The starting design is a 92-residue helical minibinder set against a bacterial DUF559 domain-containing protein. All structures and binding outcomes described here come from computation, not measurement.

Target sequence: MRYRRIRGTTPEIEAAARRLRANLTPAEATLWEALKGKQLDGFKFRCQHPVEQFILDFYCPSYKLVVEIDGEIHRDRQEYDQARTEKLETLGYRVIRFSNDEVIHNLGDVLERIRAQLRSP

Starting design: MNEEKIKEIEKKIEILYKLAQEAKNSPDDKKVPELLKKLEKYAVKDKKKLIKEFAKDQGDFDEDDEIDNLDDLIKLLDFKIDKLEEEIKKLQ

Here is the predicted structure of the unmutated complex.
């Protein structure tokens, strides 16, 4: 007998998250190296975190903060990102997004903007 | 026949699922220690071993990290459920 997961994920999404976690993009790896191990003010982050039908790039459980790195801009990607953000916010998550370029070339600013979210009530 | 083993595993899955529902319905992370005690009492013989296996599976979780929030607890419970479901498939 198979029970439905409380987070609403499927085995397929869980497996996909493991594959993504094993194969981070350069921008994802850059940001993860700065977030892992509670390096940002002692806050724990998870990467490629599955919830419902979504896989979140980075997630801080203490603040329900989702950090996403947007890939190349395509029309379908923009509509998908908007619908995704709306659903996550309905579930109580806060979402902040960065471009690959920001992460690769302006990591310090990215980290300060994340830190600002963690200080915000 | 493996039917008796499968039924025993299904009973453990039911316990884990109920713990995950309790975790989801909890108001804050203060319930995590209580729920971990229930996990070790009713469903898993060695909590530390389970957490070690979970950490290796996740890749973003240190085995020395504590399960200290409801989201990580639920993920741990889902991980164990997945492993038990794999065992059932092997017995079929």
């Amino acid at each position: 007998m198979r029970y439905r997961r409380i987070r609403g994920t499927t085995p397929e999404i869980e497996a996909a998250a493991r594959r993504l976690r094993a194969n981070l993009t350069p921008a994802e790896a850059t940001l993860w190296e700065a977030l892992k191990g509670k390096q940002l003010d002692g806050f724990k982050f998870r990467c490629q975190h599955p919830v419902e039908q979504f896989i979140l790039d980075f997630y801080c459980p203490s603040y329900k903060l989702v950090v996403e790195i947007d890939g190349e801009i395509h029309r379908d990607r923009q509509e998908y990102d908007q619908a995704r953000t709306e659903k996550l916010e309905t579930l109580g998550y806060r979402v902040i997004r960065f471009s690959n370029d920001e992460v690769i070339h302006n990591l310090g600013d990215v980290l300060e903007r994340i830190r600002a979210q963690l200080r915000s009530p | 026949m493996n039917e008796e083993k499968i039924k025993e595993i299904e009973k453990k899955i039911e316990i884990l699922y109920k713990l995950a529902q309790e975790a989801k319905n909890s108001p804050d992370d203060k319930k995590v220690p209580e729920l971990l005690k229930k996990l070790e009492k009713y469903a898993v013989k060695d909590k530390k071993k389970l957490i070690k296996e979970f950490a290796k599976d996740q890749g973003d979780f240190d085995e020395d990290d504590e399960i200290d929030n409801l989201d990580d607890l639920i993920k741990l419970l889902d991980f164990k459920i997945d492993k038990l479901e794999e065992e059932i498939k092997k017995l079929q």

The binder's first helix lies along the target's N-terminal loop, touching Tyr3 and Ile6. Its third helix and the acidic loop that follows face the target's Arg18, Arg21, Lys44 and Arg46, with binder Asp60 nestled among Arg21, Trp32, Arg46 and Cys47. The fourth helix runs from the target's Tyr59 past His49 to Arg7 and Arg5. Each design below is compared with the parent, the best design up to that point.

## Design 1: D60E+D65E

D60E+D65E likely makes the binder neither tighter nor looser than the parent. Binder Asp60 forms a salt bridge with the target's Arg46 and a hydrogen bond to the Cys47 backbone, whereas the longer Glu60 only rests against Arg46. Meanwhile binder position 65, which had just grazed the target's Lys44, gains salt bridges to Lys44 and Arg46. Both mutations preserve negative charge, which may be why this basic surface tolerates them. The parent stays.

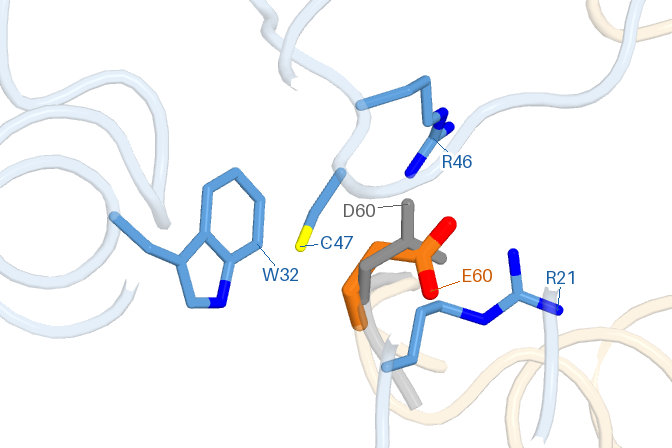
D60E beside the target's Arg21, Trp32, Arg46 and Cys47, with the old side chain gray, the new one orange and target residues blue. In every panel, a dashed line is a polar contact in that particular model; some don't hold up in repeat predictions, and the text doesn't count them.

## Design 2: D72S+F79N

In the D72S+F79N variant, the predicted interaction with the target is weakened. In the parent, binder Asp72 pairs with the target's Lys44 and Arg46, while binder Phe79 has no consistent target contact. The variant cannot be placed reliably, so its contacts are unknown. Losing the salt bridges is a plausible cause, but replacing a large hydrophobic residue could also unsettle the binder's fold.

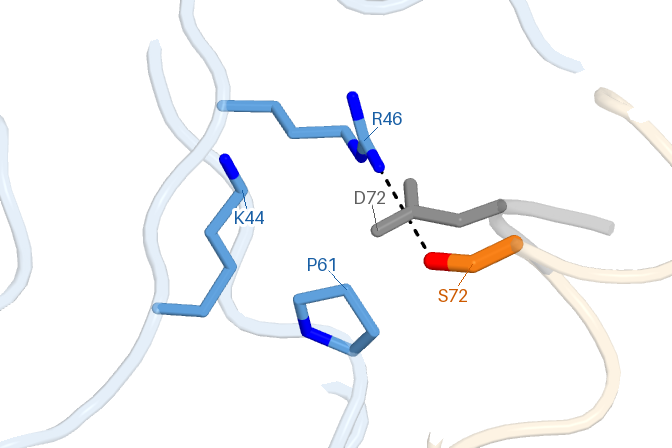
D72S with the target's Lys44, Arg46 and Pro61.

## Design 3: K75M

With K75M, the binder is predicted to bind the target far more tightly. Binder Lys75 hydrogen-bonds to the target's His49, but holds a positive charge close to Arg21 and Arg46. Met75 gives up that hydrogen bond, still lies against Arg7 and His49, and also reaches Pro50. Methionine is about as long as lysine but uncharged, so it probably fills the site without the repulsion. This design becomes the parent.

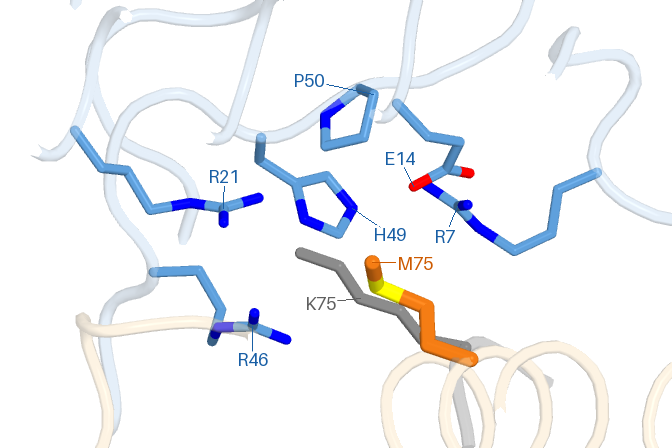
K75M among the target's Arg7, Glu14, Arg21, Arg46, His49 and Pro50.

## Design 4: Q58N+E66L

Q58N+E66L yields a binder expected to grip the target much less firmly than the parent. Both positions keep their backbone hydrogen bonds, to the target's Arg21 and Lys44 respectively, but the shorter Asn58 loses the hydrogen bond to Arg46. Nearby, binder Asp60 loses its close fit against Arg21 and Arg46 and its bond to Cys47. Either mutation could be disturbing the loop, and neither is kept.

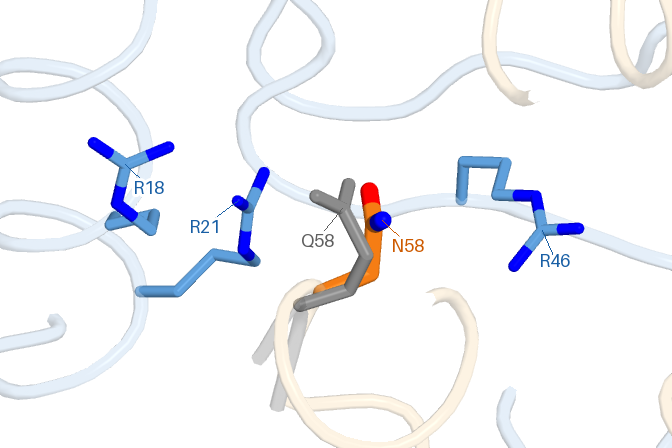
Q58N near the target's Arg18, Arg21 and Arg46.

## Design 5: E14Y+D78E

For E14Y+D78E, computed binding is stronger than the parent's. Binder Glu14 had no lasting target contact, while Tyr14 leans on the target's Tyr3. Binder Asp78 paired with the target's Arg5; Glu78 lies along Arg5, forms a salt bridge with Arg7 and hydrogen-bonds to the Ile6 backbone, although it sits near the target's own negatively charged Glu14. Extra reach and added aromatic contact could each help, and their shares cannot be separated. Both mutations carry forward in the new parent.

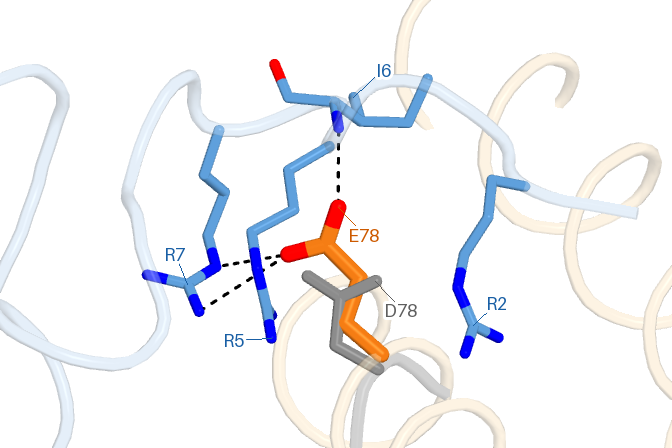
D78E alongside the target's Arg2, Arg5, Ile6 and Arg7.

## Design 6: E78N

E78N sends predicted binding sharply downward. Binder Asn78 still touches the target's Arg5, but loses both the Arg7 salt bridge and the hydrogen bond to Ile6. Binder Met75 also slips off Arg7, and a new salt bridge from binder Asp71 to that arginine does not compensate. As a single mutation, this shows that position 78 matters, probably through glutamate's charge and length together.

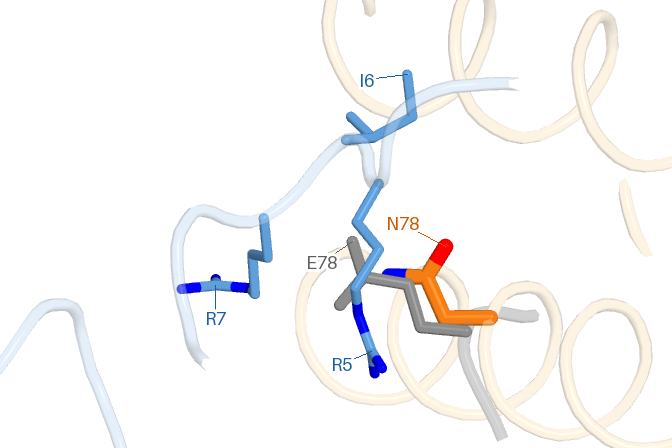
E78N with the target's Arg5, Ile6 and Arg7.

## Design 7: E78A+K89R

E78A+K89R likely makes a looser binder than the parent. Binder Ala78 sits against the target's Ile6 and Arg7, but a methyl group can make neither of glutamate's polar bonds. Binder position 89 has no stable target contact as lysine or arginine, which makes position 78 the likelier cause. The contacts do not clearly explain why this design loses less than E78N.

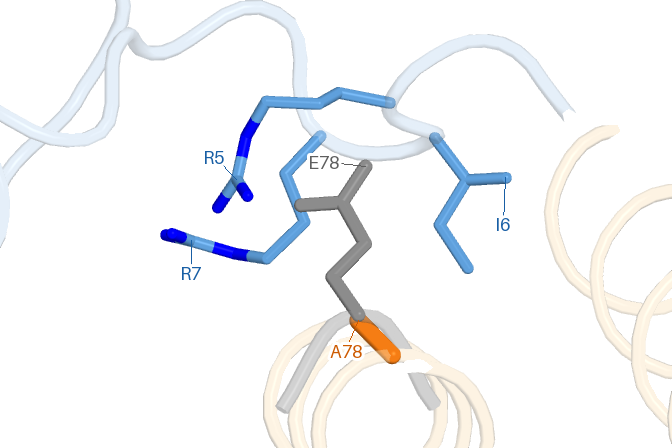
E78A facing the target's Arg5, Ile6 and Arg7.

## Design 8: D60V+D68A

In the D60V+D68A variant, the modelled interaction is greatly weakened. In this parent, binder Asp60 forms salt bridges with both Arg21 and Arg46 of the target; Val60 touches only Trp32. Binder Ala68 loses the salt bridge that Asp68 made to the target's Lys38, and binder Phe61 comes away from Lys44 and Arg46. Removing two acids from a loop that faces so much positive charge is the probable cost.

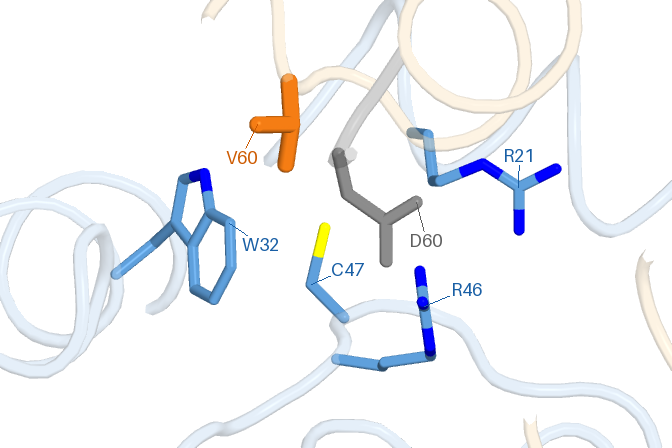
D60V amid the target's Arg21, Trp32, Arg46 and Cys47.

## Design 9: M75E+E78D

With M75E+E78D, the binder is expected to bind far less tightly. Binder Glu75 gains a salt bridge to the target's Arg46 but abandons His49 and Pro50. Binder Asp78 keeps the Arg7 salt bridge yet no longer bonds to the Ile6 backbone. Although the mutations are not separated, the result suggests that an extra charge pair is a poor substitute for nonpolar contact at 75 and reach at 78.

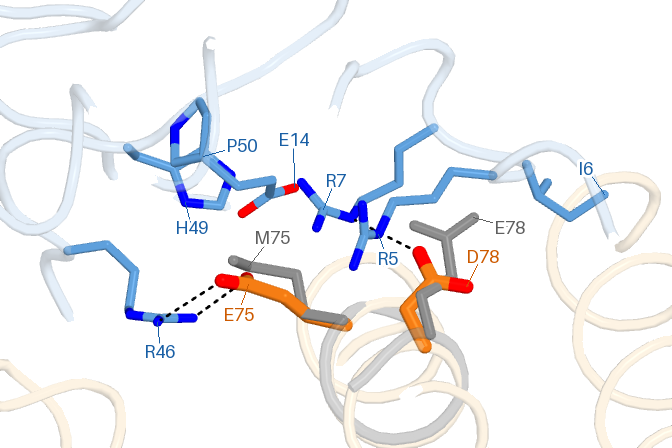
M75E+E78D with the target's Arg5, Ile6, Arg7, Arg46, His49 and Pro50.

## Design 10: I13Y+E78L

I13Y+E78L yields a binder predicted to grip less firmly than the parent. Binder Tyr13 meets the target's Tyr3, as isoleucine did. Binder Leu78 rests on Arg7 with no salt bridge or backbone hydrogen bond, and binder Asp82 loses its pairing with the target's Arg5. Hydrophobic bulk seems unable to replace the carboxylate at 78, though Tyr13 may share the responsibility.

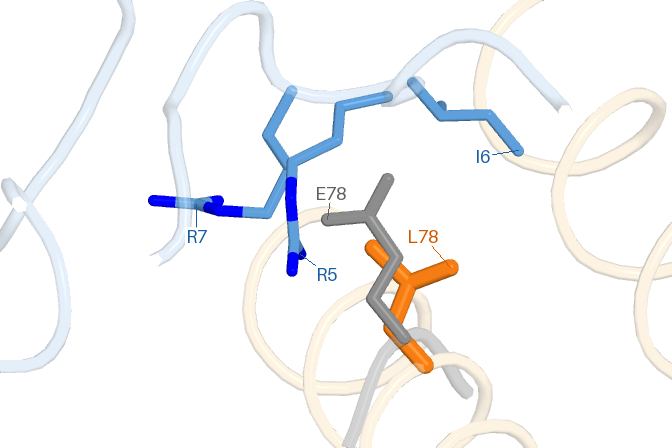
E78L against the target's Arg5, Ile6 and Arg7.

## Design 11: D57L

The computed binding of D57L is weaker than the parent's. Binder Leu57 stays in contact with the target's Arg18 but cannot form aspartate's salt bridge. Binder Gln58 also loses its hydrogen bond to the target's Arg46. With only one mutation involved, the inference is that this position benefits from pairing with the arginine, beyond simply touching it.

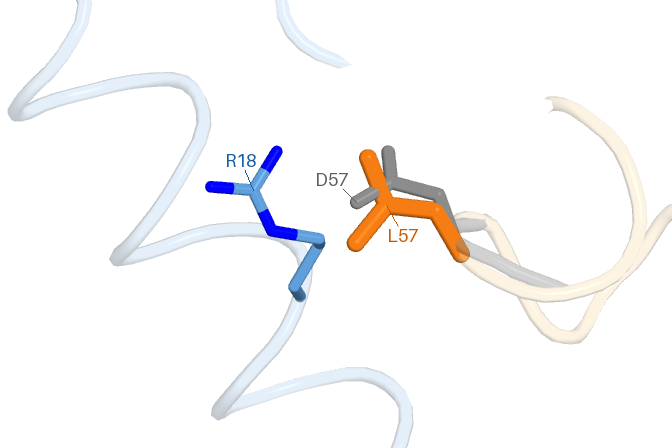
D57L next to the target's Arg18.

## Design 12: F54D+D65W

For F54D+D65W, predicted binding falls steeply. Binder position 54 only brushes the target's Arg46, before and after, while Trp65 spreads across Lys44 and Arg46. Binder Asp60, however, loses its contacts with the target's Arg21 and Trp32. The bulky tryptophan may displace the loop, or losing phenylalanine may destabilize the third helix. New contact in one place can come with losses in another.

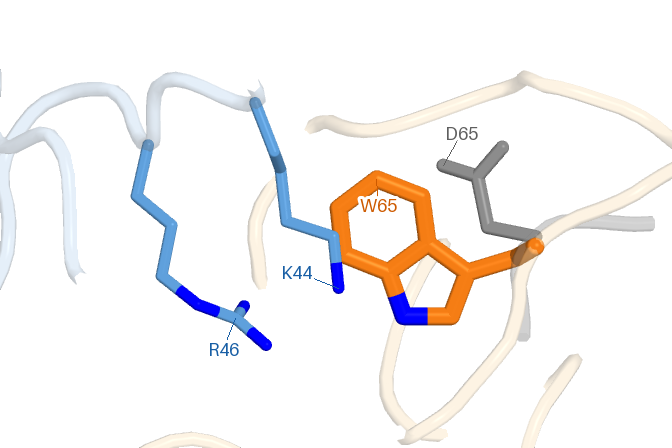
D65W with the target's Lys44 and Arg46.

## Design 13: D57E+D60N

D57E+D60N is likely a looser binder than the parent. Binder Glu57 keeps its charge but loses the salt bridge to the target's Arg18, which it hardly reaches in this pose. Binder Asn60, nearly aspartate's shape but neutral, still fits against the target's Arg21 and Trp32 while losing both salt bridges and the Cys47 hydrogen bond. Geometry at 57 and charge at 60 may both contribute.

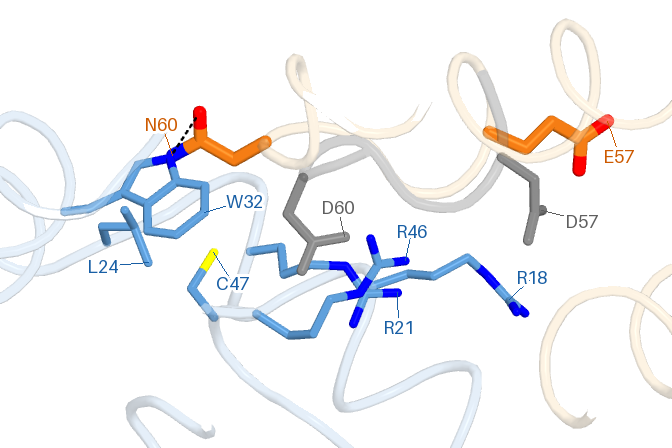
D57E+D60N near the target's Arg18, Arg21, Trp32, Arg46 and Cys47.

## Design 14: D65E

In the D65E variant, the predicted interaction is preserved. Binder Asp65 only skims the target's Lys44, and the longer Glu65 forms a salt bridge with it. There is no clear gain, perhaps because a charge pair on a flexible loop barely repays the cost of shedding water. The parent stays.

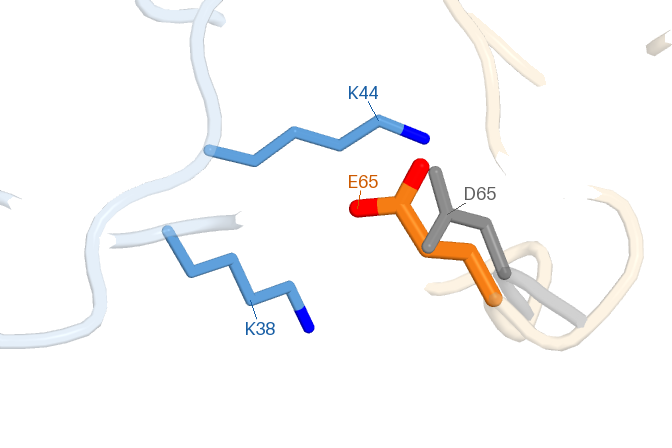
D65E beside the target's Lys38 and Lys44.

## Design 15: D60L+D72Q

With D60L+D72Q, the binder is predicted to bind much less tightly. Binder Leu60 fits against the target's Arg21, Leu24, Trp32 and Cys47 but makes none of aspartate's polar bonds. Binder Gln72 touches the target's Lys44 without Asp72's salt bridges to Lys44 and Arg46. The target's Arg46 thus loses two acidic partners, which the added hydrophobic contact apparently cannot replace.

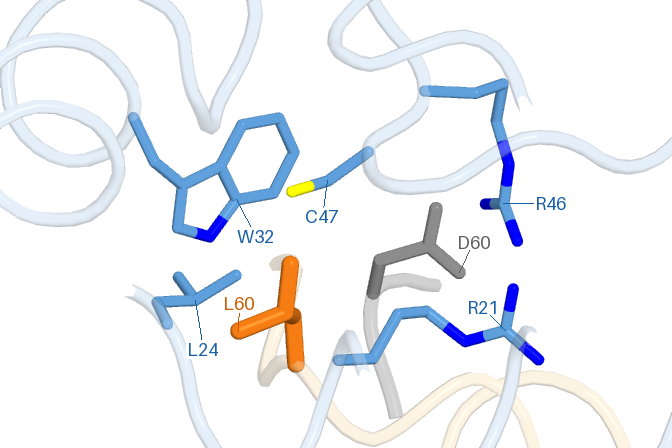
D60L among the target's Arg21, Leu24, Trp32, Arg46 and Cys47.

## Design 16: K24Q+M75A

K24Q+M75A yields a binder expected to hold the target less firmly. Binder Gln24 touches the target's Ile6 just as lysine did. Binder Ala75 retains contact with the target's Arg7 but falls short of His49 and Pro50. Since the visible change is mostly at 75, the site seems to need filling as well as freedom from charge.

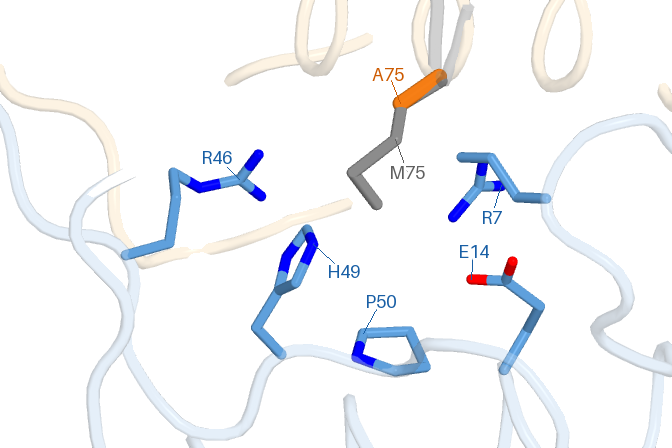
M75A with the target's Arg7, Glu14, Arg46, His49 and Pro50.

## Design 17: D62E+D65E

D62E+D65E has stronger computed binding than the parent. Binder Asp62 had no persistent target contact, whereas Glu62 reaches the target's Gly37, in a loop flanked by Lys36 and Lys38. Binder Glu65 lies along the target's Lys44 and forms a salt bridge with it. Because D65E alone made no clear difference on this same parent, the gain appears to need Glu62, either by itself or together with Glu65. This design becomes the parent.

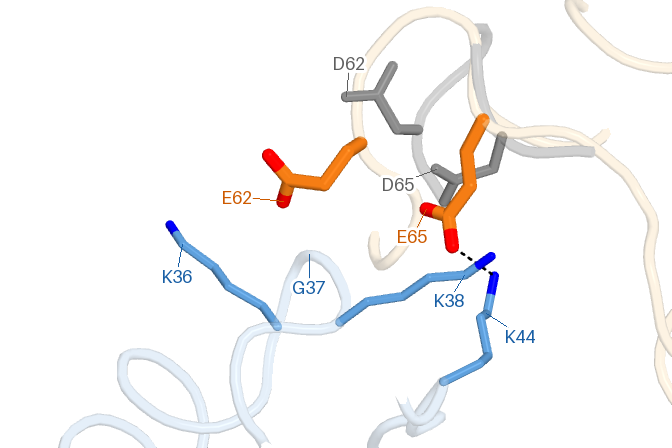
D62E+D65E by the target's Lys36, Gly37, Lys38 and Lys44.

## Design 18: F61Y+E85I

F61Y+E85I moves predicted binding downward. Binder Tyr61 keeps phenylalanine's contacts with the target's Lys44 and Arg46 and adds a hydrogen bond to Lys44. Binder Ile85 touches the target's Tyr3 but gives up Glu85's contact with Met1 and hydrogen bond to the Arg2 backbone. Binder Glu10 and Ile13 also lose their hold on the target's N-terminus, so the loss plausibly arises there. Neither mutation is kept.

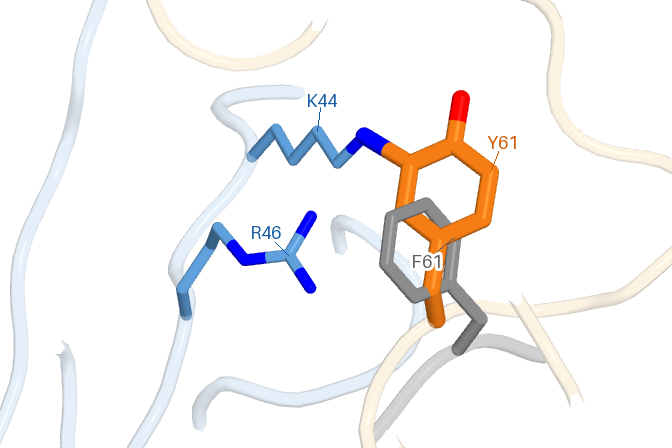
F61Y with the target's Lys44 and Arg46.

## The final design and what the target favors

The best design overall is design 17, which carries E14Y+D62E+D65E+K75M+D78E. It is predicted to bind far better than the starting design, and its interface is modelled with confidence.

Final design: MNEEKIKEIEKKIYILYKLAQEAKNSPDDKKVPELLKKLEKYAVKDKKKLIKEFAKDQGDFEEDEEIDNLDDLIMLLEFKIDKLEEEIKKLQ

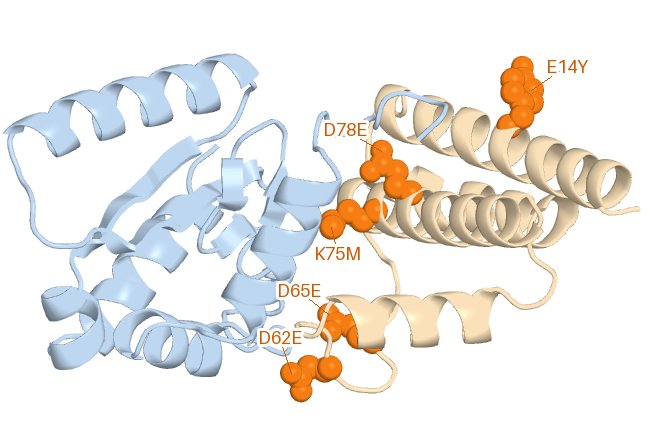
The final complex, with the target pale blue, the binder pale orange and side chains that differ from the start as orange spheres.

The predictions favor an acidic binder face with one well-fitted nonpolar residue in its midst. At binder position 75, they favor a long, uncharged side chain such as methionine, reaching the target's Arg7, His49 and Pro50. At 78, they favor glutamate, which pairs with the target's Arg5 and Arg7 and bonds to the Ile6 backbone. Aspartate is favored at 57, opposite the target's Arg18. Acids at 60 and 72, around the target's Arg21, Lys44 and Arg46, also look worth keeping, although that evidence comes from paired mutations.

Around this core, the predictions favor glutamates at binder positions 62 and 65 together, extending toward the target's Gly37 and Lys44. The final model also keeps Gln58 and Phe61 against the target's Arg46, and holds the target's N-terminal loop with binder Glu10, Ile13, Tyr17 and Glu85. Tyr14 is carried along, but is not among the final interface contacts.

The predictions disfavor a charged or very small residue at binder position 75, and neutral replacements for the acids at 57, 60, 72 and 78. They also caution against counting on any new salt bridge or bulky contact, especially when the binder's Asp60 or Met75 loses its fit in the process.